Student: The target is a DUF2007 domain-containing protein from Rikenellaceae.

Target sequence: MKVVQKFDNAISANICKGVLEENGVPAFVLGENLVWSTGAVNTDLVSIEVVVDDSLYDEAMRILGSEPSGQEIRQN

Starting binder: SPEVEAMATPEGRKELIARLEEVLESGASPEERKEIAELGGMVALVVKKKRMVSKSSLKRLYERMKNYEENLEEALEALIDFYRDVLAQN

Predicted starting complex, target first:
Amino acid sequence: MKVVQKFDNAISANICKGVLEENGVPAFVLGENLVWSTGAVNTDLVSIEVVVDDSLYDEAMRILGSEPSGQEIRQN
Amino acid sequence: SPEVEAMATPEGRKELIARLEEVLESGASPEERKEIAELGGMVALVVKKKRMVSKSSLKRLYERMKNYEENLEEALEALIDFYRDVLAQN
């Protein structure tokens, strides 16, 4: 799984997931349970992440409109 | 999510636009702005599933609404524009 985008809220993350799913890319939202976020894995405790299978990463980034101009909204 | 389904109806979407505009104009609390932005986002996913708006409209919403807690005003404006797109496309 690769992170395609980080968000400060669950709703924006689910909209991103919705954009990917509308274009045929399965996506998942991680980190919605902030009570679980204290120091277990990384320092992005306020970040909610949308992830896709590694093989779909390039297609996901294309769908979100970050190609060819790069990833203005990417924060990882 | 009976509330989300009710707001996805034509009458519910019109009410949602009116609430978004009121919250944007009235200086509502950050909590109220966040609550309506969350409801608006959930309704947008129902609208998407019903194919009532183009993929580009949803992508614009995504771009303008990401990290909405940093700029609730922009998020509310993005939702208003999104639901006006829904009206124009149906």
């Amino acid at each position: 799984m690769k992170v395609v985008q980080k968000f400060d809220n669950a709703i924006s993350a689910n909209i991103c997931k919705g954009v990917l799913e509308e274009n045929g890319v399965p996506a998942f939202v991680l980190g919605e349970n902030l009570v679980w976020s204290t120091g277990a894995v990384n320092t992005d405790l306020v970040s909610i992440e949308v992830v896709v299978d590694d093989s779909l990463y390039d297609e996901a980034m294309r769908i979100l409109g970050s190609e060819p101009s790069g990833q203005e909204i990417r924060q990882n | 999510s009976p509330e989300v389904e009710a707001m996805a109806t034509p009458e519910g979407r019109k009410e949602l636009i009116a609430r978004l505009e009121e919250v944007l104009e009235s200086g509502a609390s950050p909590e109220e702005r966040k609550e309506i932005a969350e409801l608006g986002g959930m309704v947008a996913l129902v609208v998407k599933k019903k194919r009532m708006v183009s993929k580009s409209s949803l992508k614009r919403l995504y771009e303008r609404m990401k990290n909405y807690e940093e700029n609730l005003e922009e998020a509310l404006e993005a939702l208003i524009d999104f639901y006006r797109d829904v009206l124009a496309q149906n």

Tutor: All structures and outcomes here are computed predictions, and real binding may differ.

Student: Is this binder improved by Y62I with E70L?

Tutor: It appears not; predicted binding worsens greatly. The binder's Y62, on helix 4, lies against the target's F7, I15, C16, V19 and L64, while its loop residue E70 has no steady partner. The mutant cannot be placed reliably on the target. Isoleucine may be too short to cover that hydrophobic patch, though the edits are not separated.

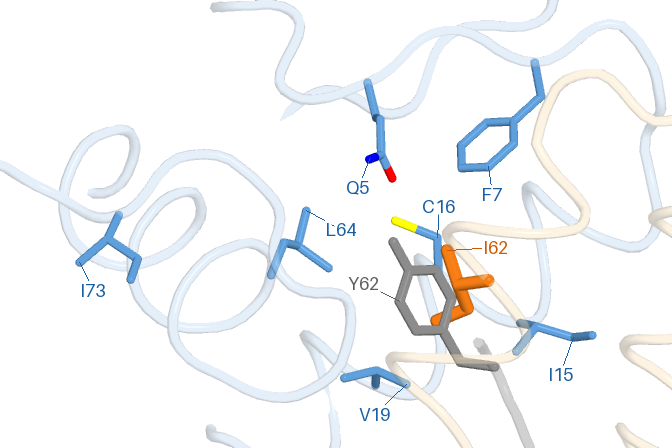
Y62I near target F7, I15, C16, V19 and L64, with the old side chain gray, the new one orange and target residues blue. Dashes in these pictures mark polar contacts in a single prediction; the description keeps to bonds found in a majority of the models.

Student: What happens to binding when the binder carries N67T and Y68R?

Tutor: It probably deteriorates sharply. N67, on helix 4, only grazes the target's S12, and Y68, in the following loop, rests on the target's N9. No dependable binding position emerges afterward. Losing the ring may matter, or the branched threonine may unsettle the helix end.

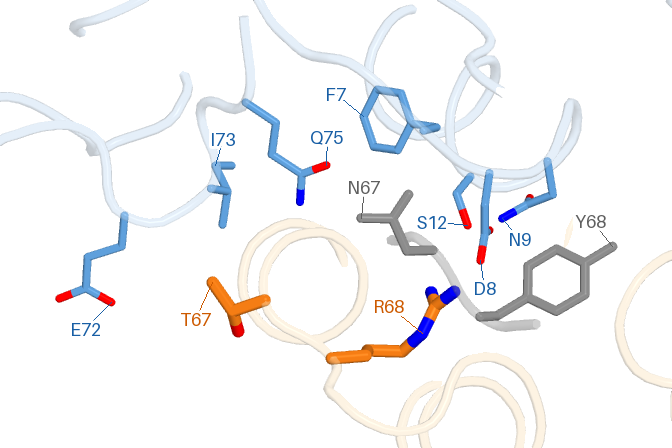
N67T and Y68R overlaid on the earlier pose, near target D8, N9 and S12.

Student: Do M65I and E70R reduce binding?

Tutor: Yes, the prediction drops steeply, and the binder's placement becomes uncertain. M65, on helix 4, has a backbone hydrogen bond to the target's S12. Isoleucine keeps that backbone, but its branching might crowd a spot that suits flexible methionine. The charge reversal at binder position 70 could also contribute.

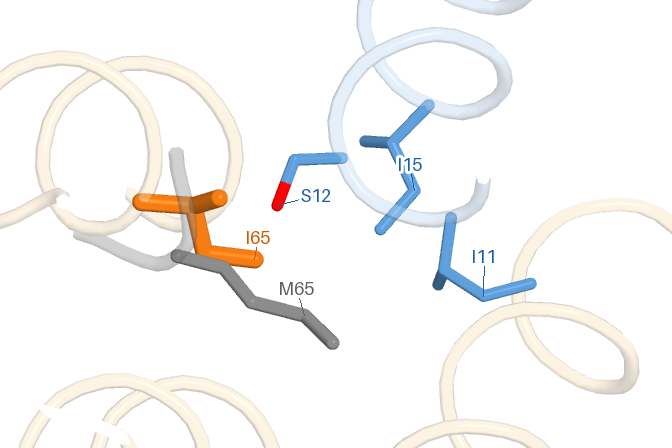
M65I overlaid on the earlier pose, near target I11, S12 and I15.

Student: What do K66R and N67M do to the strength of the complex?

Tutor: They are predicted to weaken it. Both sit on helix 4, where K66 brushes the target's F7 and S12, and N67 brushes S12. The mutant has no trustworthy pose, which such light contacts do little to explain.

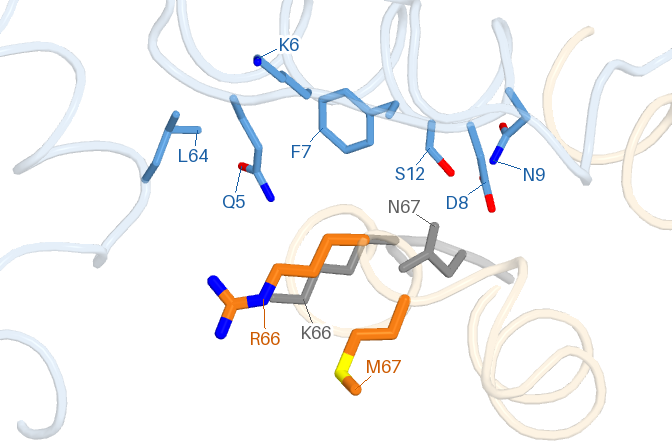
K66R and N67M near target F7, D8, N9 and S12.

Student: True or false: E35R with Y83H makes this a weaker binder.

Tutor: False, it is predicted to become much stronger, and this mutant is now the working design. Neither position 35 on helix 3 nor 83 on helix 5 holds a contact with the target, before or after, so contacts do not explain the gain. An effect on the binder's fold or overall charge is possible.

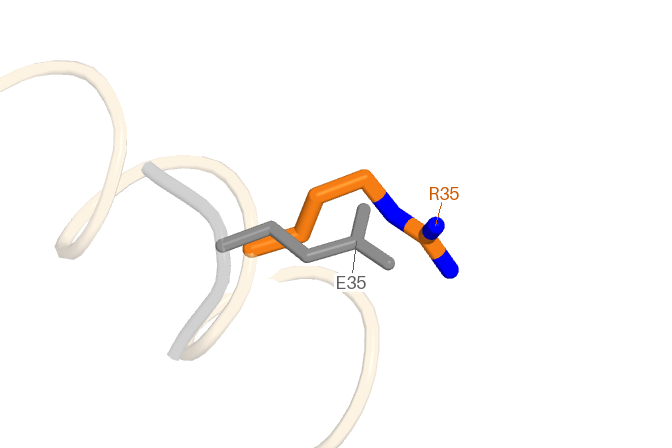
E35R, with no target residue close enough to draw.

Student: Does the mutant with K59I and E70K bind less or more avidly than the working design?

Tutor: Far less avidly, by prediction. In the working design, K59 on helix 4 lies against the target's L64 and hydrogen bonds to the backbone of I63, L64 and S66. Isoleucine cannot make those side-chain bonds and only skims the target's V19, and the binder shifts. E70K removes a close approach between E70 and the target's similarly charged D8, but any relief is apparently outweighed.

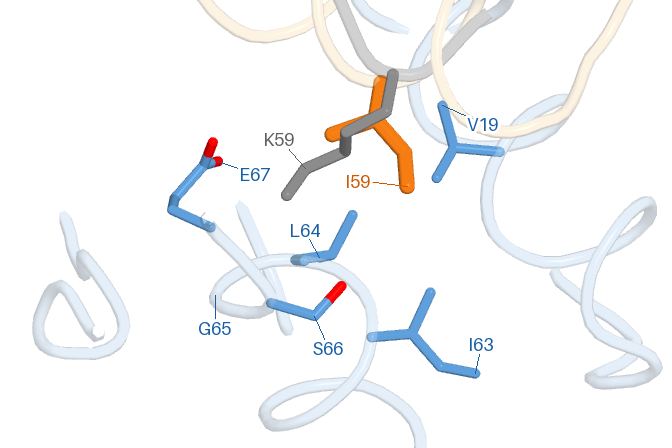
K59I near target V19, I63, L64 and S66.

Student: Is the binder improved by K48G with E70I?

Tutor: It appears not; modelled binding is much worse. K48, on helix 3, rests on the target's G18 and E22 and forms a salt bridge with E21. Glycine leaves just a trace of contact with E22 and may loosen the helix. Position 70 again stops meeting the target's D8. The binder's K55 gains a hydrogen bond to the backbone of target E22, and its E69 settles against D8, without rescuing the result.

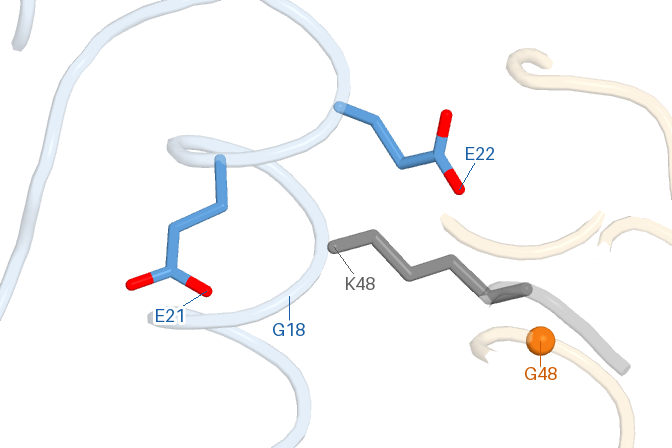
K48G near target G18, E21 and E22.

Student: What happens to binding with K59L and E70Q?

Tutor: It probably deteriorates a great deal. Leucine lies against the target's S66 and P68, giving up lysine's backbone hydrogen bonds, and glutamine has no lasting contact. The binder's Y62 also loses a hydrogen bond that the working design makes to the target's Q5. Hydrophobic contact seems a poor substitute for these polar links.

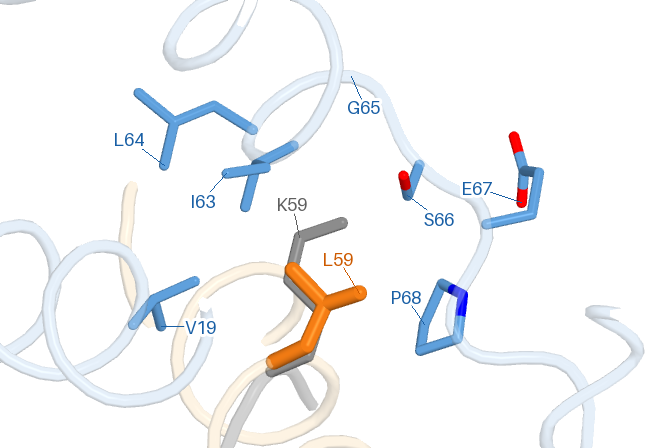
K59L near target I63, L64, S66 and P68.

Student: Do R51S and K59L reduce binding?

Tutor: Yes, they are expected to reduce it. Binder position 51, in a loop, stays clear of the target either way, while L59 rests on the target's S66 without the hydrogen bonds. Since K59L loses with two different companions, it is the likelier cause. The working design keeps its lysine.

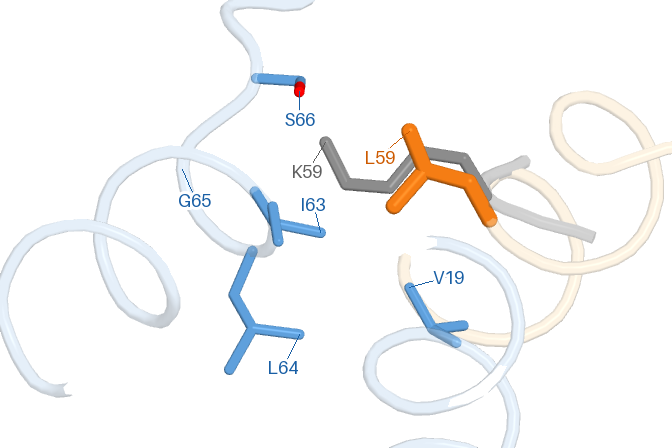
K59L near target I63, L64 and S66.

Student: What do L45G and K48E do to the strength of the complex?

Tutor: They weaken it severely in the prediction. L45, on helix 3, covers the target's N14 and I15, and glycine gives that up. E48 still lies on the target's G18 and E22, but brings negative charge beside E21 and E22. The binder's K49 also nears the target's K17, another likely repulsion. Binder L58 picks up target E22, and Y62 trades F7 for I15. Lost packing and opposing forces between like charges could both contribute.

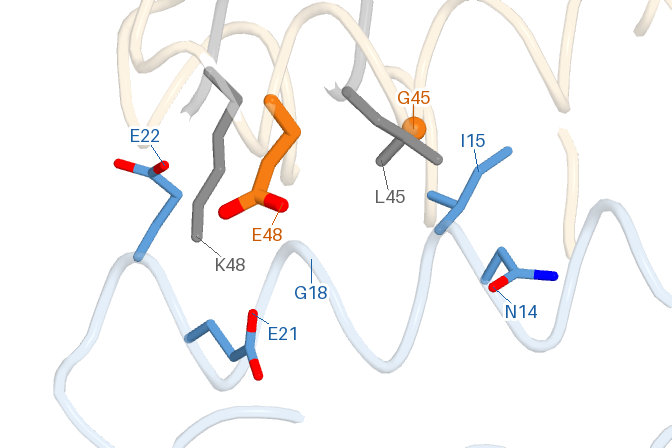
L45G and K48E near target N14, I15, G18, E21 and E22.

Student: True or false: L58E with E69K makes this a weaker binder.

Tutor: True, it is predicted to be far weaker, with no reliable pose. L58, on helix 4, sits on the target's G18 and V19, while loop residue E69 just brushes the target's D8 and N9. Pressing a charged carboxylate onto that nonpolar surface is plausibly the greater cost.

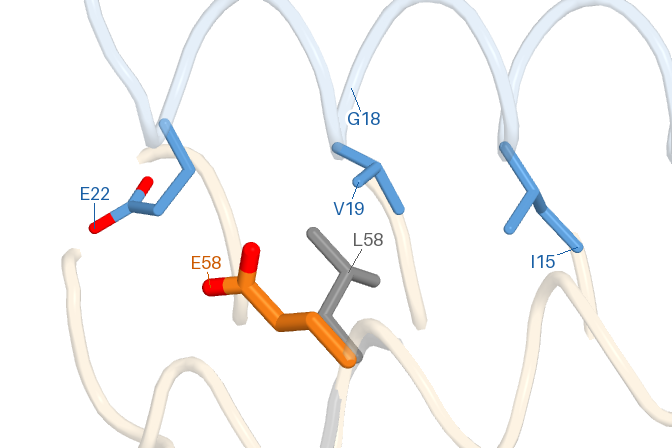
L58E overlaid on the earlier pose, near target I15, G18, V19 and E22.

Student: Does the mutant with K59Q and Y62S bind less or more avidly than the working design?

Tutor: Much less avidly, according to the prediction, which finds no convincing placement. Glutamine can donate hydrogen bonds but lacks lysine's reach and charge. Serine is too small to replace a tyrosine that bonds to the target's Q5 and covers F7, C16, V19 and L64. Either loss might suffice.

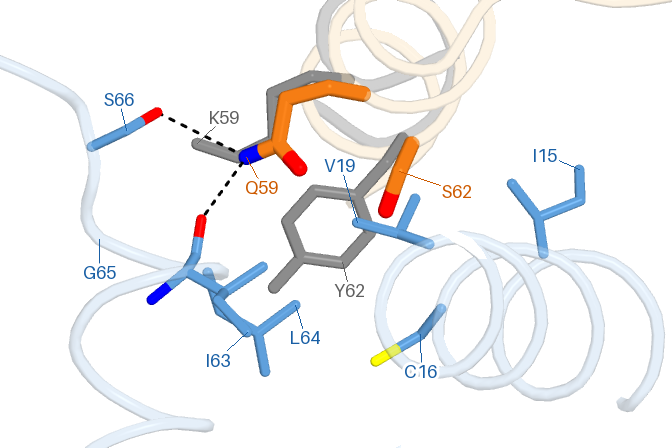
K59Q and Y62S near target C16, V19, I63, L64 and S66.

Student: Is the binder improved by I36L with E69P?

Tutor: It appears so; predicted binding rises, and both edits join the working design. Position 36, on helix 3, stays off the target, and P69 brushes the target's D8 and N9 as glutamate did. Some contacts even vanish: binder E38 with target I11, Y62 with F7, and M65's backbone bond to S12. The contacts therefore do not explain the gain. Proline might stiffen the loop, or leucine might steady its helix.

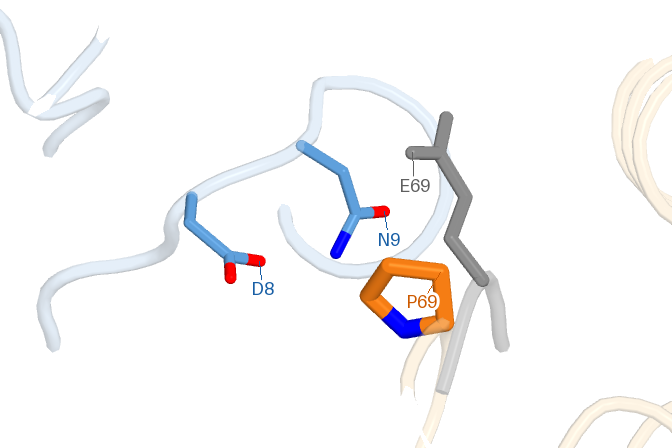
E69P near target D8 and N9.

Student: What happens to binding with K48Y and R60Y?

Tutor: It probably deteriorates. K48 now forms salt bridges with both E21 and E22 of the target. Tyrosine gives those up, though it keeps the packing on G18 and E22 and hydrogen bonds to their backbone. On helix 4, R60 rests on the target's P68, a contact Y60 lacks. The cost could come from either position.

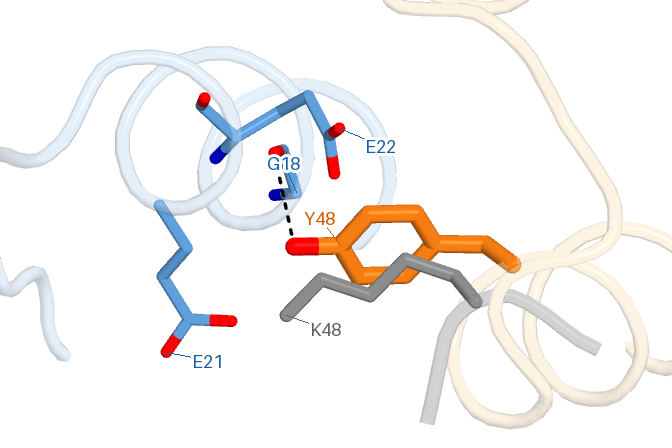
K48Y near target G18, E21 and E22.

Student: Do K48I and S56I reduce binding?

Tutor: No, they are predicted to increase it, and the working design takes both. I48 loses the salt bridges and only lightly meets the target's I15 and G18, while position 56 on helix 4 has no steady contact before or after. Elsewhere, the binder's E38 and Y68 come to rest on the target's I11, and L58 on its E22. Better seating may explain the gain, though neither edit can claim it alone. The salt bridges seem dispensable here.

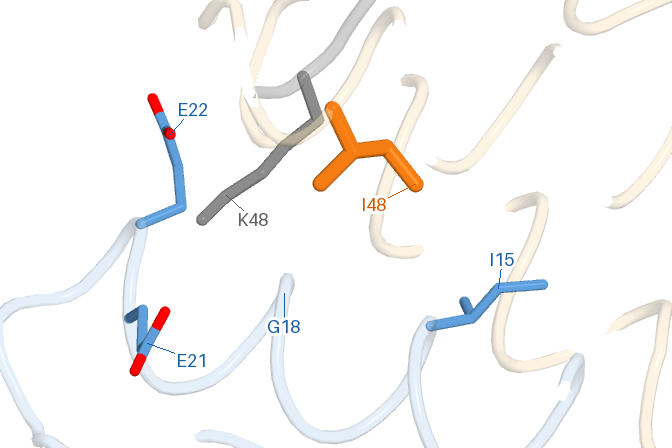
K48I near target I15, G18, E21 and E22.

Student: What do G41Y and K59V do to the strength of the complex?

Tutor: They are predicted to weaken it greatly, leaving the binder's position unresolved. G41, on helix 3, just meets the target's I11, so a tyrosine may not fit. Valine cannot reproduce K59's hydrogen bonds to the backbone of target I63 and L64, and has less reach toward V19 and L64.

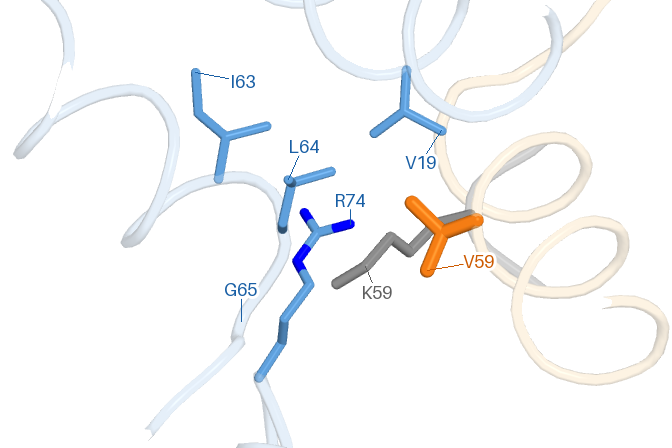
K59V overlaid on the earlier pose, near target V19, I63 and L64.

Student: Which design comes out best?

Tutor: The one carrying E35R, I36L, K48I, S56I, E69P and Y83H. Its predicted binding is far better than the starting binder's, and its interface is modelled with confidence.

Final binder: SPEVEAMATPEGRKELIARLEEVLESGASPEERKRLAELGGMVALVVIKKRMVSKISLKRLYERMKNYPENLEEALEALIDFHRDVLAQN

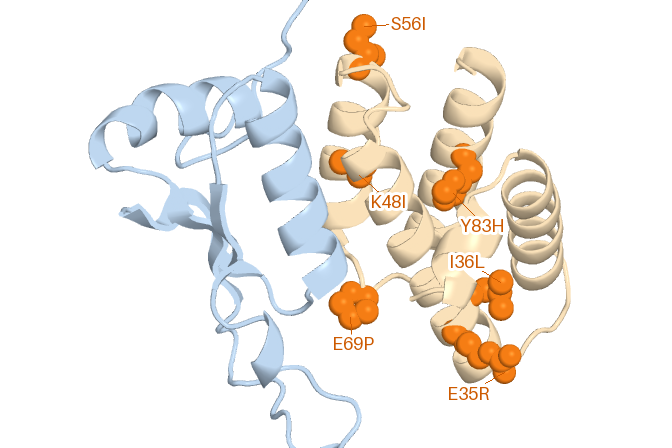
The final complex, with the target pale blue, the binder pale orange and side chains that differ from the start as orange spheres.

Student: What does this target want from a binder?

Tutor: The predictions favor nonpolar cover for the target helix bearing I11, I15, G18 and V19. On the binder, that means leucines at 45 and 58, supported by L61 and M65 against target I15. They favor a large aromatic at 62, where tyrosine spans target I15, C16, V19 and L64 and bonds to Q5. At 59 they favor lysine, long enough to reach the backbone of target I63 and L64, and at 68 a tyrosine against target N9 and I11. Position 48 can do without charge, with isoleucine faring best among the combinations tried.

They disfavor shrinking the binder's 45 or 62, replacing K59, putting glutamate at 48 or 58, or placing glycine at 48, and possibly adding bulk at 41. Every mutant replacing E70 fares worse, despite that residue's nearness to the target's D8. Because the edits all come in pairs, these preferences are inferences, and the predicted gains come largely from positions at the edge of the interface or away from it, with the central side chains left intact.